Mutating an antibody Fv against single-stranded DNA-binding protein

The target is single-stranded DNA-binding protein: MTTLFANTVTLRGFLGKDAEAPPSGNIRNDSFAVLLLATVSGIWDLGANEWHPRTDWHRIICPGPFFCGLVRGMRRGEYLEIEGELRNQSDPRTVVVAGEFHSVSKNTDTVHAVRIQRLDRPDALVDFGEDG

The starting Fv is: VH: QVQLVQSGAEVKKPGASVKVSCKASGYTFTDYYINWVRQAPGQGLEWMGEILPYNGDTYYDEKFQGRVTMTRDTSISTAYMELSRLRSDDTAVYYCARAHPADPFSFDYWGQGTTVTVSS VL: DIQMTQSPSFLSASVGDRVTITCRASQSDSYYFAWYQQKPEKAPKRLIYKASTLQSGVPSRFSGSGSGTEFTLTISSLQPEDFATYYCQQRYGLLTTFGQGTKLEIK

Computed backbone of the complex, before any changes:
């Protein structure tokens, strides 16, 4: 039976920076870790008959103590597969203008992880650029 | 035709600052890391730090922390390295080099180098 | 502290010889290991990355091997254009470290 809504993202790529997780002594139920995951995709240019690669840098929210523990210590360049949900994260901020508090919003697209899997690094490189 | 073209040679006095530019072409500038490596006369290679042009994140070797600032301008595909409080032992050739996120720690293309001479 | 010891520091060999340059690290992530060739007055050129993967356009006489804390670059049949200084490189944790170099001269 098909559900009324679908929101699933699967990403496989390289960790673009060391994982940002709270120290193990400071974990709360509402704690989360952040990953930056690099994936390569692109568009075949029919007019030029050539591949145009692009690197996409995905912000991944890894909620809760289990994920914080799982990703702590993961280093840049590790190869991961992530399943999650695409989220529009509204981040209200309080600013002071003329002595009064005001609320404004900043929207960020993120992927909220539901599964994270460390993969073996590939043996061969995919060509990511043009030779000079 | 990937190219990293660096600014010209510099002569500086001790205590001054130098800012070296590195203009990228032939690839998407924000797809790669930019690293800075220097080489003193007759010496080996010394890694200084890196920047991710996509978001401006930097990471510096401890030896240079507090003296180096790496920046970029994505509108002109250019990275910059600024080294302050120069000493005579900062005399070196300074290289920029790029790294792909799938192998972020080795450098497939290098700039031609910028000679910085620090003398009284 | 990561220490890289590259040996030999200086090597003289004849055209056609098999040449081996060794790098030892005090700690290692064997996946991120690279070799560079640098000719006088030129920027380094990457030969090998990920320990054993040959850079496109590099002659097949160059090969890299190793694991753990010891890595080697081999030139199977030395050519006159191989006169250069060779550097190993690794990253362990947040530190990027080069070996001190091997100057290769052709007899």

Numbering runs sequentially along each chain. Every structure and binding effect here comes from computation rather than measurement.

The site spans several strands and their neighbouring loops. Heavy-chain Y33, L52, Y54 and P101 surround target W57, while heavy-chain E50 and D57 form salt bridges with target R76 and K17, respectively. The light chain lies against target G77 and R121. Each candidate is made from the incumbent, the best design so far, and compared with it.

Light-chain G93→Y replaces a glycine that grazes target R75. The candidate scores level with the incumbent and is set aside. The tyrosine finds no lasting partner, which probably explains why its bulk adds nothing.

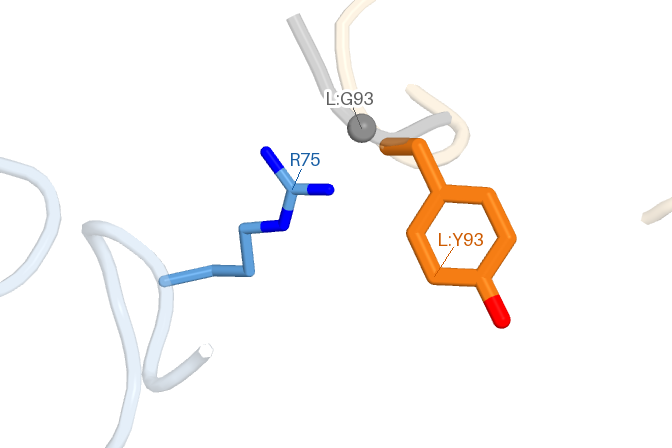
Light-chain G93→Y near target R75, with the old side chain gray, the new one orange and target residues blue. Each close-up shows one of several predicted models, with close polar atoms joined by dashes; the discussion ignores those that don't recur across predictions.

Light-chain Y32→F + R91→Q changes a tyrosine that hydrogen-bonds to the target's G77 backbone and leans on R121, and an arginine close to target R76. Predicted binding is about the same, so neither stays. The phenylalanine rests on target G77 and R121, and the glutamine brushes R75. Relief of charge repulsion may offset the lost hydrogen bond.

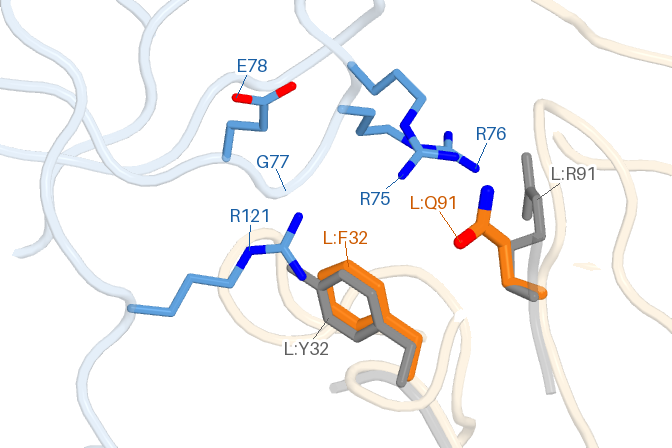
Light-chain Y32→F + R91→Q with target R75, R76, G77 and R121.

Heavy-chain A102→L enlarges a CDR-H3 residue resting on target F14. This candidate is predicted to bind worse. The leucine reaches target V40 and F128 as well, but heavy-chain P101 trades target A38 for T55, so the bulk may unseat the loop.

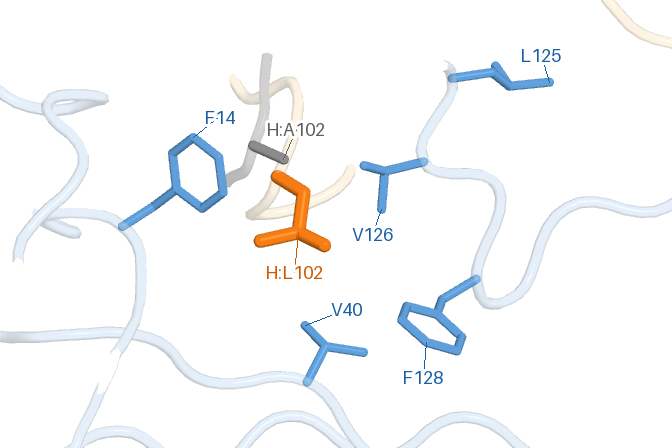
Heavy-chain A102→L with target F14, V40 and F128.

Heavy-chain D31→V alters a residue that lies against target R54 and T55 and hydrogen-bonds to the latter. Predicted binding is far weaker, and the complex cannot be modelled reliably. A branched, nonpolar side chain may suit this polar stretch of strand poorly.

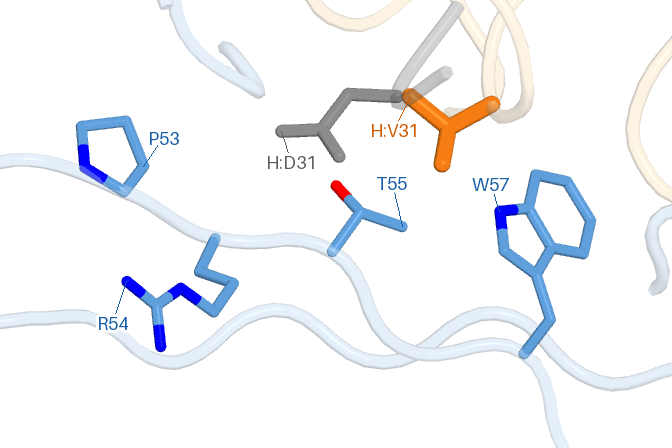
Heavy-chain D31→V with target R54, T55 and W57.

Heavy-chain Y32→L + light-chain Y31→N removes two rings, the first skimming target F128 and the second lying on target R121. The pair scores far below the incumbent. With no trustworthy placement and neither mutation tried alone, the loss cannot be assigned.

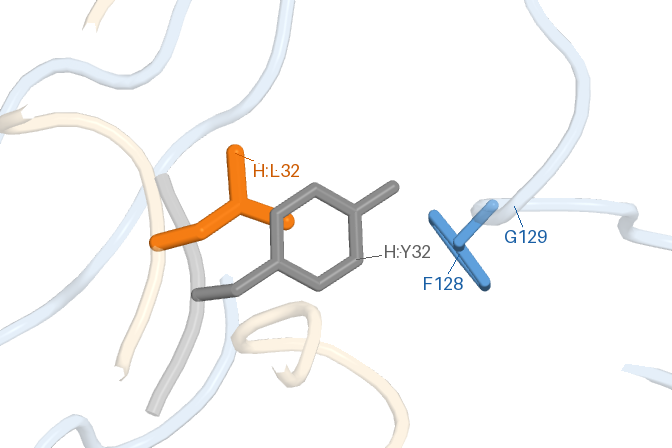
Heavy-chain Y32→L with target F128 and G129.

Heavy-chain H100→Y swaps a histidine that just reaches target V40. Predicted binding hardly moves, and the histidine stays. The tyrosine sits more fully on V40, but heavy-chain P101 again exchanges target A38 for T55, perhaps cancelling the gain.

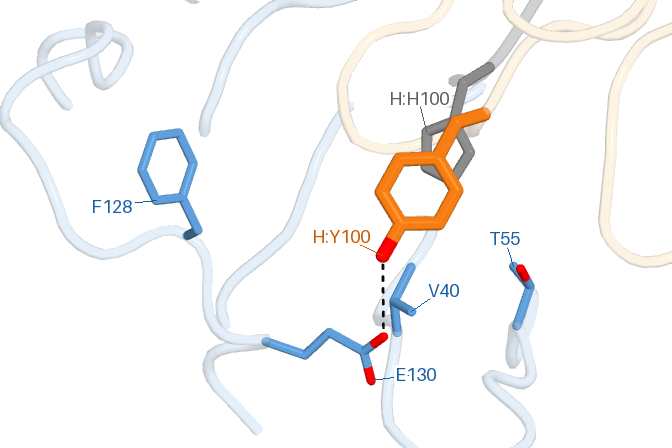
Heavy-chain H100→Y with target V40, T55 and F128.

Heavy-chain Y54→K + light-chain Y32→F changes one tyrosine on target W57 and another at target G77 and R121. The candidate is predicted to bind much worse, with no dependable model of the complex. The phenylalanine was tolerated in an earlier pair, so suspicion falls on putting a charge beside the tryptophan.

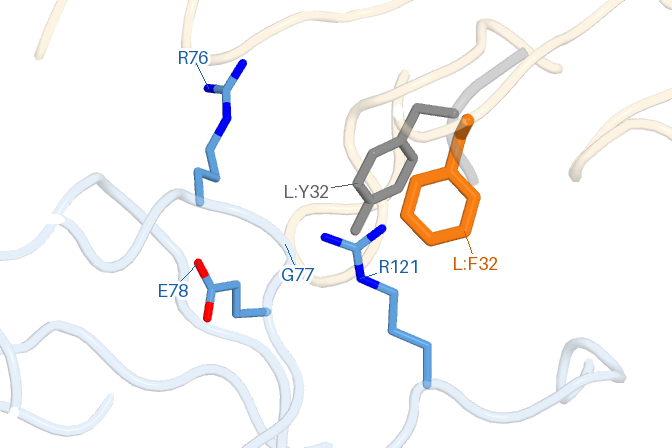
Light-chain Y32→F, laid onto the earlier design's pose, with target G77 and R121.

Light-chain R91→Q + L94→N replaces the arginine near target R76 and a leucine grazing target D18. This pair is predicted to bind more tightly and becomes the incumbent. The asparagine hydrogen-bonds to D18 and, through its backbone, to R76. The glutamine makes no steady contact, and light-chain Y32 stops packing against target R121. Removing repulsion and giving D18 a polar partner plausibly both help.

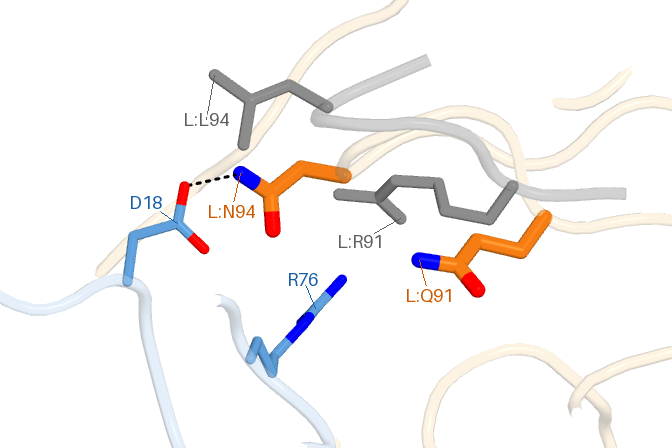
Light-chain R91→Q + L94→N with target D18 and R76.

Heavy-chain D31→Q + L52→Y + light-chain K50→N alters contacts with target R54 and T55, W57, and A124, respectively. It scores far below the incumbent and cannot be placed with confidence. Crowding at W57 is one possibility, though any of the three could be responsible.

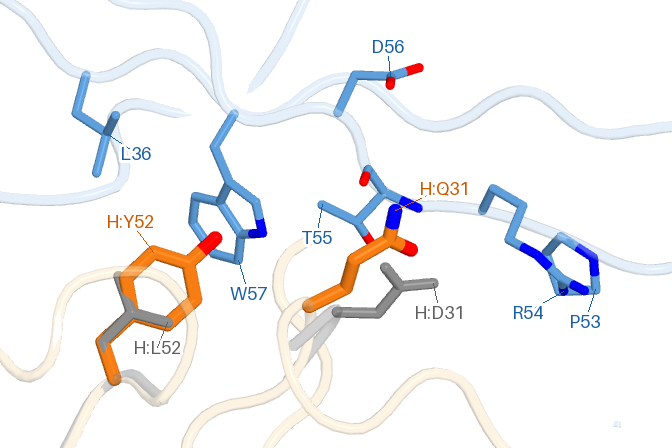
Heavy-chain D31→Q + L52→Y, laid onto the earlier design's pose, with target R54, T55 and W57.

In heavy-chain Y33→H + light-chain Y49→D + T53→I, the first tyrosine spans target W57 and R76 and hydrogen-bonds to the G16 backbone. The light-chain pair touch target D127 and A124. The candidate is predicted to bind far more weakly. Histidine keeps W57 and bonds to R76 but misses G16, while both light-chain contacts fade. New hydrogen bonds elsewhere apparently cannot cover these losses and those of bonds to target T55 and P122.

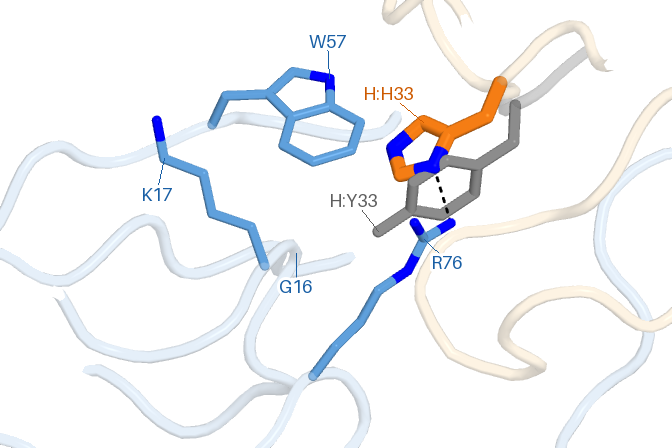
Heavy-chain Y33→H with target G16, W57 and R76.

Heavy-chain H100→M + F105→Y + light-chain N94→W changes residues that respectively touch target F128, lie on R76, and bond to D18 and R76. The result ties with the incumbent and is not kept. The Fv shifts, the methionine loses contact and the tryptophan only brushes the surface. A hydrogen bond from the tyrosine to the target's R76 backbone may compensate.

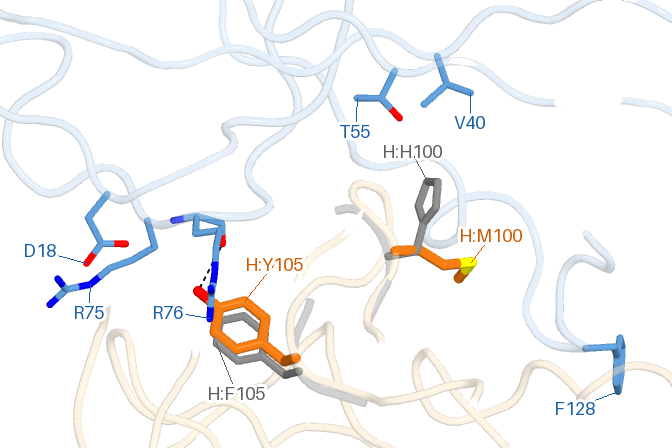
Heavy-chain H100→M + F105→Y with target V40, R76 and F128.

Heavy-chain P104→F replaces a CDR-H3 proline lying against target R76. It is predicted to bind better and is carried forward. The ring settles on target F14, where heavy-chain P101 also takes over from A102. Heavy-chain F105 gains target G77, and heavy-chain H100 bonds to target T55 as heavy-chain D31 loses a bond there. Aromatic packing on F14 is the likely benefit, though removing the proline may also let the loop adjust.

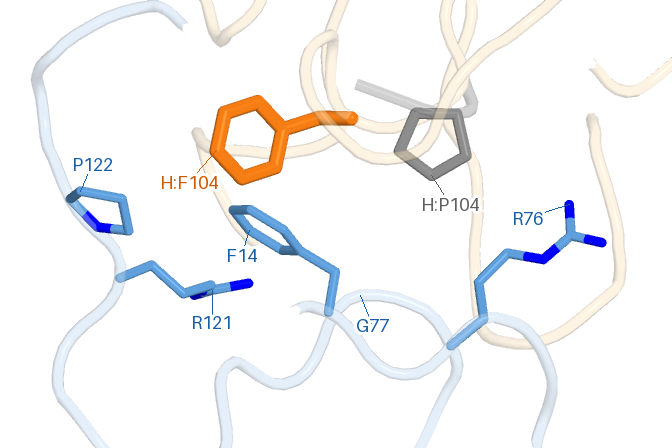
Heavy-chain P104→F with target F14, R76 and R121.

Heavy-chain D31→H + F105→L changes the aspartate on target R54 and T55 and the ring on target R76 and G77. Predicted binding is essentially unchanged, and the incumbent stands. Histidine preserves the packing and hydrogen bonding along the strand, and leucine still covers R76, which suggests that neither the charge nor the ring is essential.

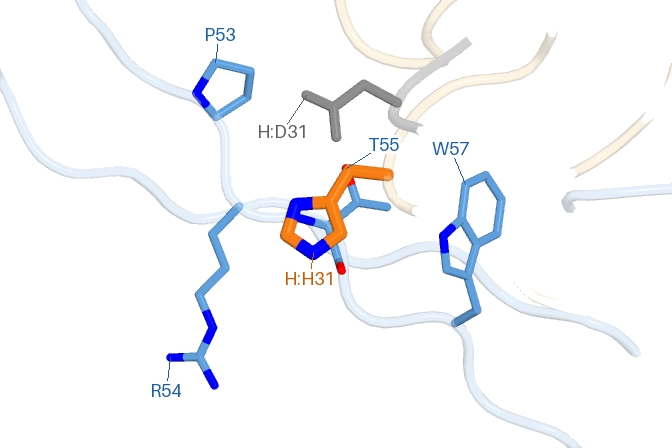
Heavy-chain D31→H with target R54 and T55.

Heavy-chain P101→K + light-chain Q91→W replaces a proline nestled among target F14, A38 and W57, and a glutamine just touching target R76. The candidate scores below the incumbent. In a shifted pose, the lysine bonds to target T55 and pairs with E130, while the tryptophan engages target D18, R75 and R76. These gains seem not to repay the lost hydrophobic packing.

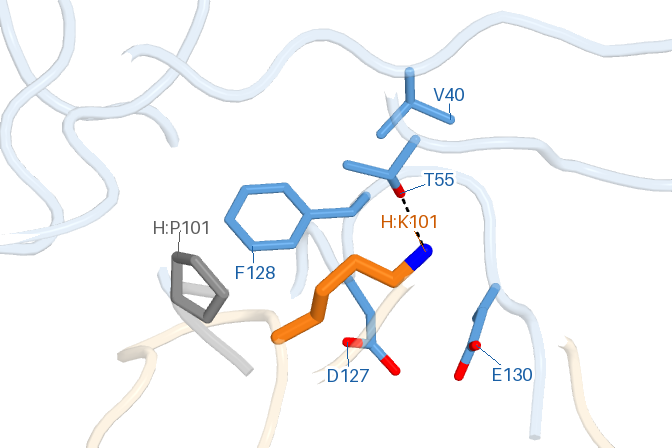
Heavy-chain P101→K, with the old binder laid onto the new pose, near target T55 and E130.

Heavy-chain T28→I + E50→D + light-chain Y32→G changes a threonine with no steady contact, the glutamate paired with target R76, and a tyrosine bonded to target G77 and R121. The combination is predicted to bind more tightly and becomes the incumbent. Isoleucine lies against target R54, and the shorter acid keeps the salt bridge, although the light chain gives up polar contacts with target R121 and D123. The new packing may drive the gain, but no candidate isolates it.

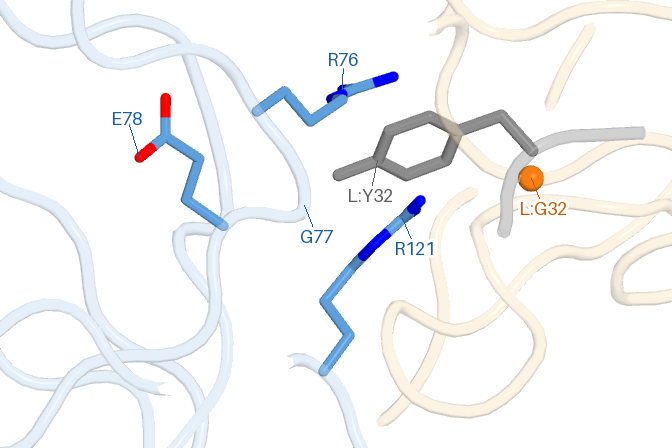
Light-chain Y32→G with target G77, E78 and R121.

Heavy-chain T30→I + Y54→M alters two partners of target W57, one bonding through its backbone and one packing. The candidate scores about even and is dropped. Both contacts survive, presumably because a backbone bond can tolerate a new side chain and methionine supplies a similar nonpolar surface.

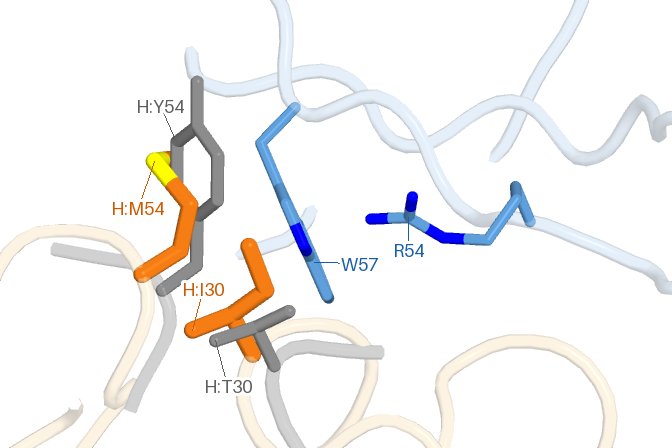
Heavy-chain T30→I + Y54→M with target R54 and W57.

Heavy-chain D103→I + light-chain Y31→G + Y92→F changes an aspartate without a steady partner, a tyrosine on target G77, E78 and R121, and another on target R75. It is predicted to bind about equally well, leaving the incumbent in place. Most of those contacts vanish while heavy-chain Y32 gains target F128, so this light-chain edge may contribute little here.

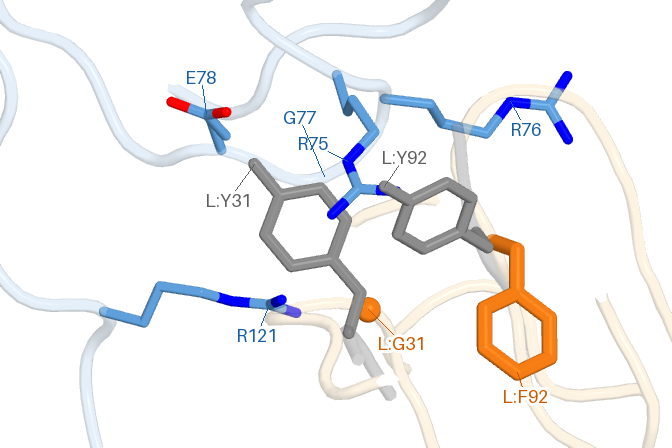
Light-chain Y31→G + Y92→F with target R75, E78 and R121.

The best design carries heavy-chain T28→I + E50→D + P104→F and light-chain Y32→G + R91→Q + L94→N. It is predicted to bind far better than the start, with a confidently modelled interface.

Its sequence is: VH: QVQLVQSGAEVKKPGASVKVSCKASGYIFTDYYINWVRQAPGQGLEWMGDILPYNGDTYYDEKFQGRVTMTRDTSISTAYMELSRLRSDDTAVYYCARAHPADFFSFDYWGQGTTVTVSS VL: DIQMTQSPSFLSASVGDRVTITCRASQSDSYGFAWYQQKPEKAPKRLIYKASTLQSGVPSRFSGSGSGTEFTLTISSLQPEDFATYYCQQQYGNLTTFGQGTKLEIK

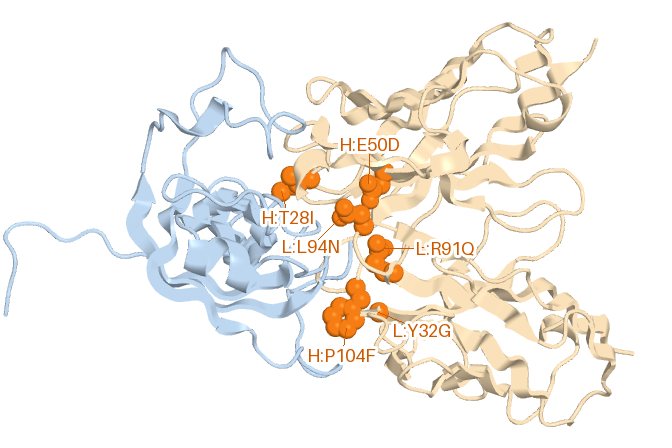
The final complex, with the target pale blue, the binder pale orange and side chains that differ from the start as orange spheres.

The predictions favor a nonpolar cover over target W57 and F14, built from heavy-chain Y33, L52, P101 and F104, with tyrosine or methionine at 54 and a small residue at 102. Along target R54 and T55, they favor aspartate or histidine at heavy-chain 31, and possibly isoleucine at 28. Target R76 suits an acid at heavy-chain 50, an aromatic or leucine at heavy-chain 105 and a neutral residue at light-chain 91. Heavy-chain D57 and light-chain N94 supply polar partners for target K17 and D18, while light-chain contacts around target R121 look more negotiable.

The things to avoid are valine at heavy-chain 31, leucine at heavy-chain 102 and, judging only from combined mutations, lysine in the cluster around target W57 or the loss of heavy-chain Y33.